# Changing a minibinder against the CRM domain of rice CRS2-associated factor 2

An arginine stood out from a strand of the target, placing a long, positively charged side chain between a histidine and a valine. With a nearby helix and loops, this strand formed the site for a 73-residue minibinder. The target was the CRM domain of chloroplastic CRS2-associated factor 2 from Oryza sativa subsp. japonica.

Target sequence: EPLTAAEVRDLVKPHISHNRQLNIGRDGLTHNMLEMIHCHWRRQEICKVRCRGVPTVDMKNLCYHLEEKSGGKVIHRVGGVVFLYRGRNYNPRTRPR

Starting binder sequence: SEVSFSDLSPEVQEAIEESYEIFREGDDKYMAFKLVKDDTYIVVDLKTGKIYLVKSKDEADKYGALPIGEVDN

All structures and binding outcomes described here were predictions, and none was tested by experiment.

In the starting model, the binder's first helix supplied much of the interface. Its E14 and E18 formed salt bridges with target R77, and its E11 rested on target T56. Further along, binder I22 lay against target V8 and H76 and shared a backbone hydrogen bond with R9, while binder F23 covered target R9 and K13. Beyond the helix, binder D28 paired with target K13, binder L66 touched target I16, and binder F33 and I68 both met target V78. Each round made one change to the parent sequence, meaning the best design up to that point.

Round 1. Changing L to F at position 66 lowered predicted affinity. The leucine, in a binder loop, had rested against target I16, but with phenylalanine the binder could not be placed reliably. A rigid aromatic ring may have fitted this spot less well than the smaller aliphatic side chain.

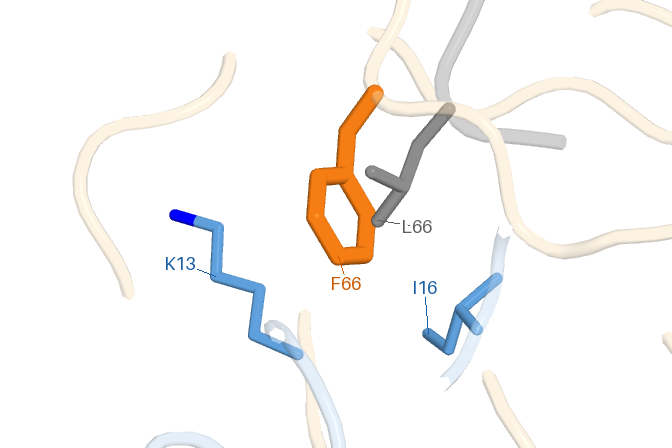
Binder L to F at position 66 near target K13 and I16, with the old side chain gray, the new one orange and target residues blue. The close-ups each come from a single predicted structure, whose polar contacts are dashed; some don't hold up in repeat predictions, and the text doesn't count them.

Round 2. With I to M at position 68, predicted affinity stayed about level. This loop residue switched partners from target V78 to I16. Binder I22 moved its packing from target V8 and H76 to R9, and binder P67 reached target S17. The gains and losses apparently balanced, and the parent sequence kept its isoleucine.

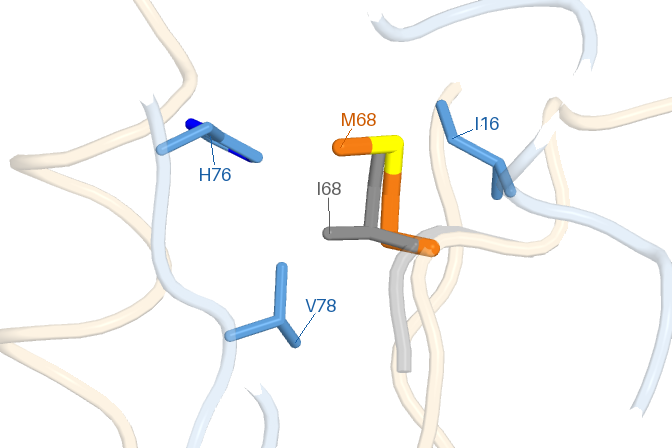
I to M at position 68, with target I16, H76 and V78.

Round 3. The change of S to N at position 19 was expected to give a weaker binder. The serine sat on the first helix, just grazing target H76 and V78, and the asparagine variant had no dependable docked structure. There may have been too little room between helix and strand for an amide.

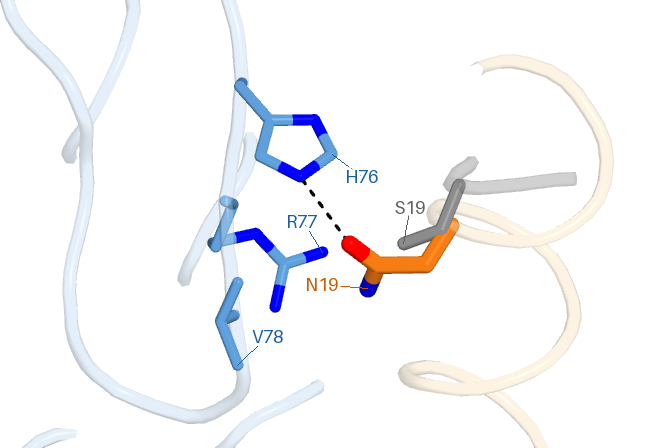
S to N at position 19, beside target H76, R77 and V78.

Round 4. Changing F to M at position 33 made little difference to predicted affinity and was not kept. The ring, on the binder's first strand, had lain against target V78, whereas methionine found no lasting partner. Binder E18 gained packing with target R77 and a hydrogen bond to the G79 backbone, and binder S19 bonded to target H76. Perhaps offsetting this, binder I22 lost its backbone hydrogen bond with target R9 and its contact with H76.

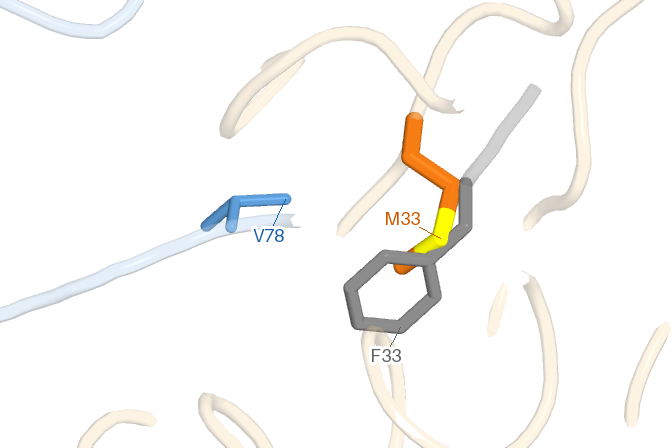
F to M at position 33, with target V78.

Round 5. Predicted affinity fell with E to L at position 70. The loop glutamate had only brushed target R50, V78 and G79, yet with leucine the binder's placement became uncertain. A loose attraction to the positive R50 may have been lost, but such faint contacts did not settle the cause.

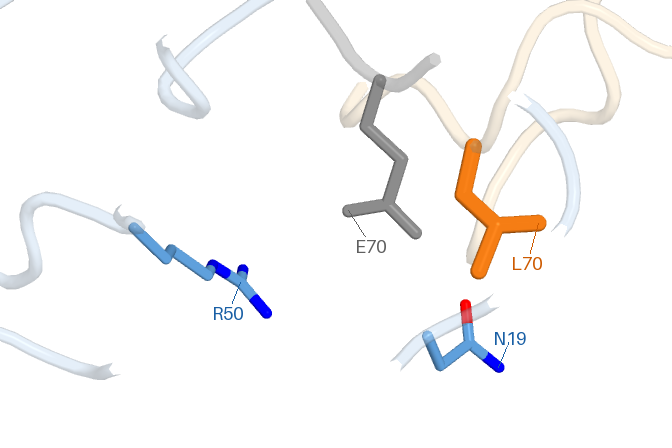
E to L at position 70, near target N19 and R50.

Round 6. The variant with G to P at position 69 was expected to be a weaker binder. The glycine had scarcely reached target V78, and proline left no trustworthy model of the complex. Glycine allows backbone angles that proline forbids, so the change may have distorted the loop carrying binder L66 and I68.

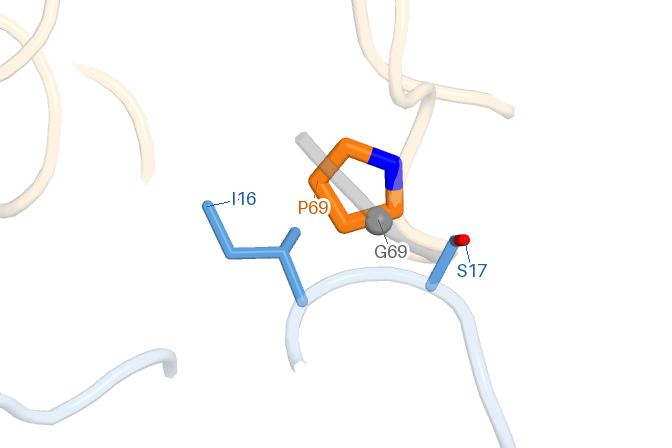
G to P at position 69, with target I16 and S17 and the old binder overlaid on the new pose.

Round 7. Changing F to V at position 33 raised predicted affinity, and this variant became the parent sequence. Valine made no consistent contact with the target, and both it and binder I68 were now clear of target V78. In return, binder S19 formed a hydrogen bond to target H76, binder I22 settled against target R9, and binder P67 met target S17. Methionine had also given up the V78 contact, without benefit, so removing the ring was not sufficient. A short, branched residue well suited to a strand may have let the neighboring parts of the binder seat better.

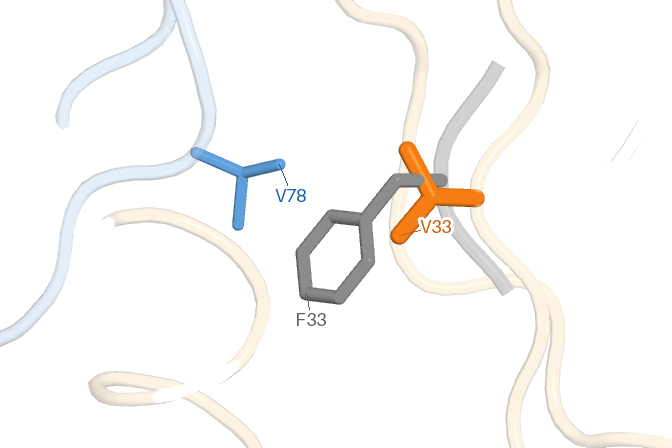
F to V at position 33, with target V78.

Round 8. When I to L at position 68 was tried, predicted affinity fell. The isoleucine now lay against target I16, and its isomer gave no convincing bound arrangement. Since the two are alike in size and hydrophobicity, the position of the branch probably mattered.

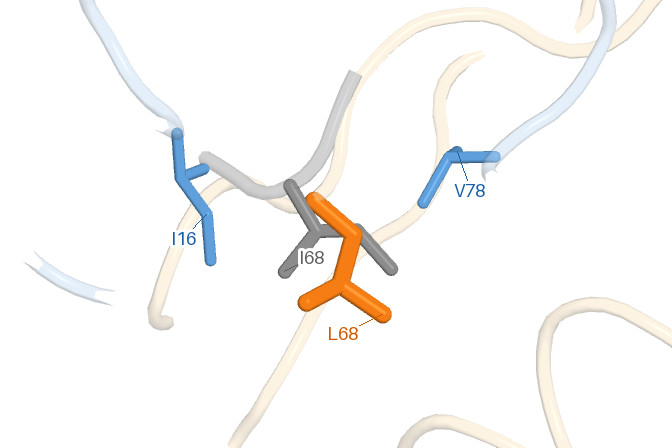
I to L at position 68, with target I16 and V78.

Round 9. The change of S to Y at position 19 was expected to make a far weaker binder. Serine had been hydrogen bonded to target H76, while the tyrosine variant could not be docked with confidence. Tyrosine also has a hydroxyl, but carries it beyond a large ring that probably could not fit against the target strand.

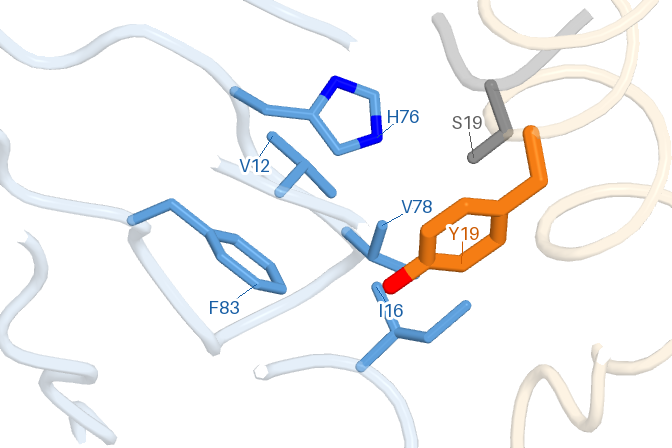
S to Y at position 19, among target V12, I16, H76, V78 and F83.

Round 10. Repeating S to N at position 19, now alongside V33, made predicted affinity fall sharply. The serine's hydrogen bond to target H76 gave way to an uncertain complex, although asparagine can form such bonds too. The penalty exceeded that in round 3, perhaps because this parent sequence had an established bond to lose.

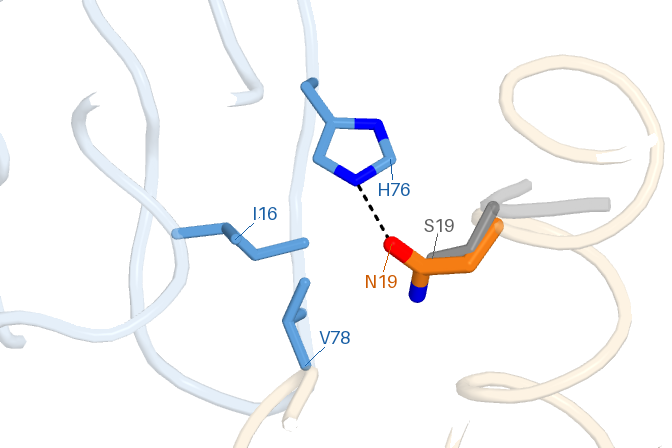
S to N at position 19, with target I16, H76 and V78.

Round 11. Changing I to V at position 68 probably lowered predicted affinity. Valine still touched target I16, binder E18 gained a salt bridge with target R77, and binder L66 reached target K13. However, binder S19 lost its bond to target H76, and binder I22 and F23 lost packing with target R9 and I16 respectively. Shortening the loop side chain seemed to alter how the helix sat.

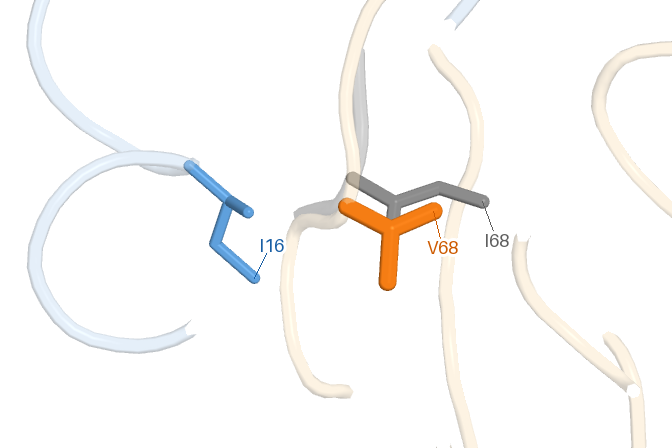
I to V at position 68, beside target I16.

Round 12. Predicted affinity was essentially unchanged by P to T at position 67, so the parent sequence stood. The loop proline had rested on target S17, whereas threonine only skimmed I16. Binder L66 gained contact with target K13 as binder F23 lost it. The bond from binder S19 to target H76 and the packing of binder I22 on target R9 also disappeared, leaving the neutral result hard to explain from contacts.

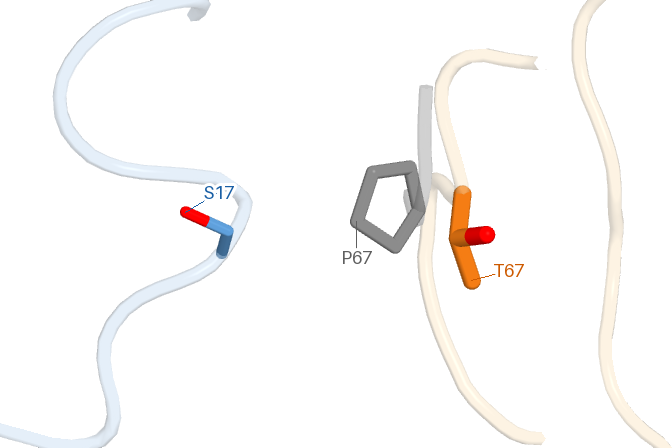
P to T at position 67, beside target S17.

Round 13. A weaker binder was expected from L to Y at position 66. Leucine had sat against target I16, and tyrosine yielded no well-defined binding position. Together with round 1, this suggested that the surface there suited an aliphatic side chain better than a ring.

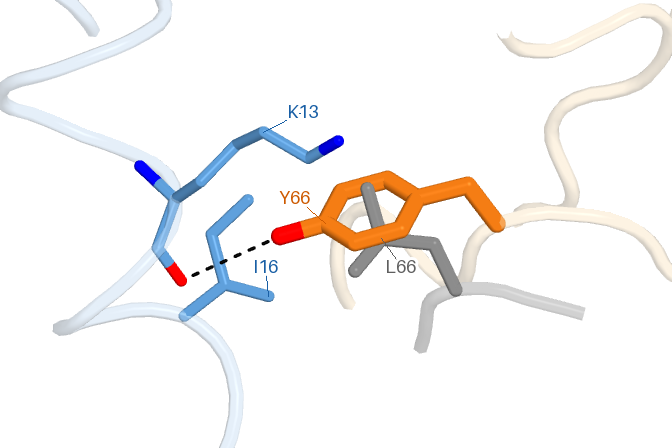
L to Y at position 66, with target K13 and I16.

Round 14. With P to F at position 67, predicted affinity rose, and the change joined V33 in the parent sequence. Proline's packing against target S17 was replaced by a backbone hydrogen bond to the same residue. Removing proline frees a backbone NH and relaxes the loop, which may have allowed this bond. Threonine had offered the same freedom without forming it, so phenylalanine presumably also helped shape the loop.

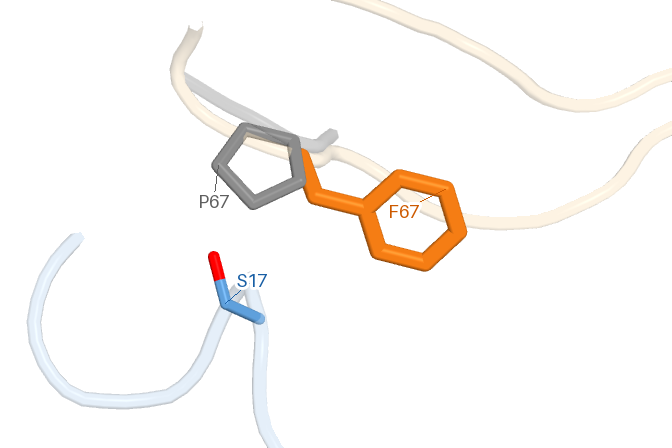
P to F at position 67, beside target S17.

Round 15. The variant with E to Q at position 14 was expected to be a stronger binder and became the parent sequence. On the first helix, glutamate had formed a salt bridge with target R77. Glutamine instead lay along that arginine and hydrogen bonded to its backbone. Binder E18 also gained a bond to the R77 backbone, along with packing against target H76. An amide can donate a hydrogen bond where a carboxylate cannot, and closer engagement of the strand apparently outweighed the lost charge pair.

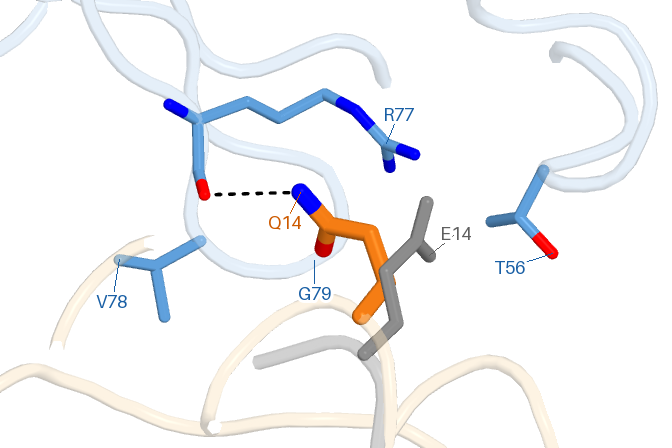
E to Q at position 14, with target T56, R77, V78 and G79.

Round 16. Changing V to Y at position 71 caused a large fall in predicted affinity. The loop valine had lain at the fringe of target V78 and G79; tyrosine pressed against V78, and the binder shifted. Binder E18 gained a salt bridge with target R77, and binder L66 and F67 gained packing with target K13 and S17 respectively. But binder Q14 lost both its bond and its packing with R77, and E18 left target H76. The new ring seemed to win its contact at the helix's expense.

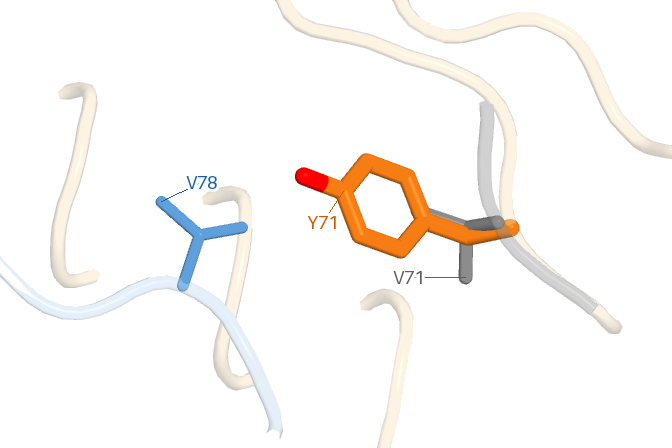
V to Y at position 71, with target V78 and the old binder overlaid on the new pose.

Round 17. After E to V at position 70, predicted affinity held roughly steady, and the change was not carried forward. The glutamate had hardly touched target V78, and valine had no stable partner, although binder E11 gained a hydrogen bond to target T56. The negative charge thus appeared dispensable in this parent sequence, which cautioned against blaming round 5 on charge alone.

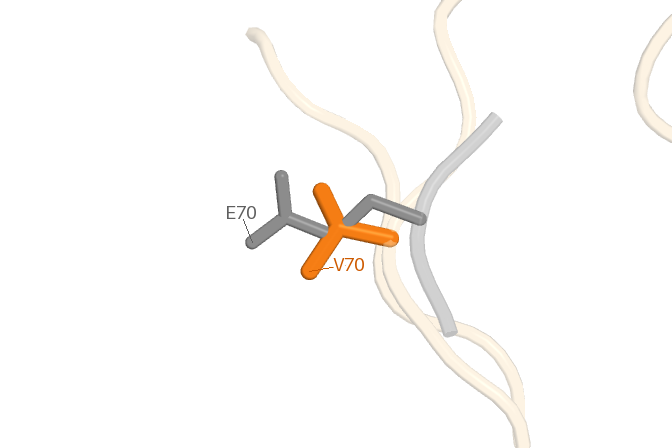
E to V at position 70, with no target residue near enough to be drawn.

Round 18. Tried on the current parent sequence, L to Y at position 66 lowered predicted affinity. Tyrosine kept the leucine's contact with target I16, leaned on K13 and hydrogen bonded to the K13 backbone, while binder E11 bonded to target T56. Yet the hydrogen bonds from binder S19 to target H76 and from the binder F67 backbone to target S17 were lost, as was the contact of binder I22 with target V12. Accommodating the ring probably cost more elsewhere than it gained locally.

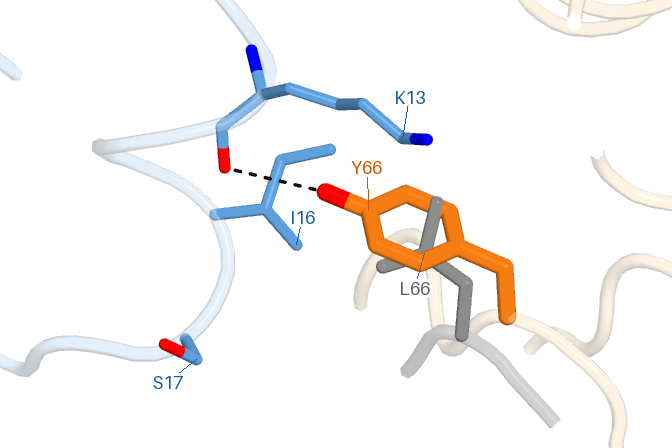
L to Y at position 66, with target K13, I16 and S17.

The best design was the one from round 15, combining F to V at position 33, P to F at position 67 and E to Q at position 14. It was expected to be a far stronger binder than the starting design, although its interface was predicted with only moderate confidence.

Final binder sequence: SEVSFSDLSPEVQQAIEESYEIFREGDDKYMAVKLVKDDTYIVVDLKTGKIYLVKSKDEADKYGALFIGEVDN

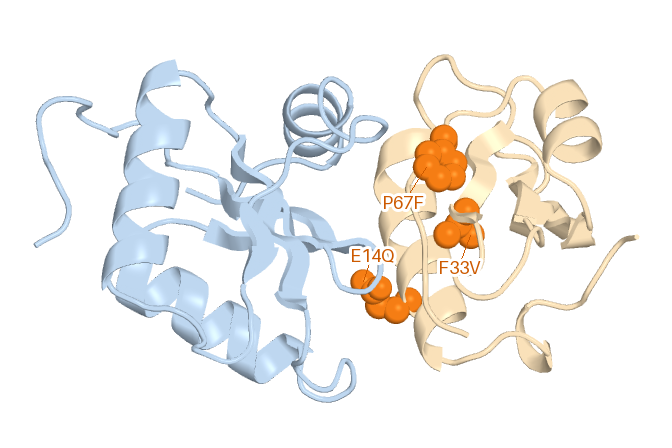
The whole final complex, with the target pale blue, the binder pale orange and the side chains that differ from the start as orange spheres.

For this target, the predictions favored a binder helix set close against the strand bearing H76, R77 and V78. Glutamine was preferred to glutamate at binder position 14, where it joined E18 in bonding to the target R77 backbone. Position 19 called for a small polar side chain, with serine reaching target H76. Other positions carried the modelled interface but were never varied: binder E11 on target T56, binder A15 on target V78, the hydrophobic binder I22 and F23 along the target helix, and the acidic binder D28 opposite target K13.

Outside the helix, the predictions favored leucine at binder position 66 and isoleucine at 68 against target I16, with methionine tolerated at 68 in the starting design. They also favored phenylalanine at 67, whose backbone bonded to target S17, and a compact valine at 33. The changes to avoid were larger residues at 19, aromatic rings at 66, tyrosine at 71, proline at 69, leucine at 68 or 70, and probably valine at 68. Extra contacts in the loop brought no predicted benefit when they loosened the helix's hold on target H76 and R77.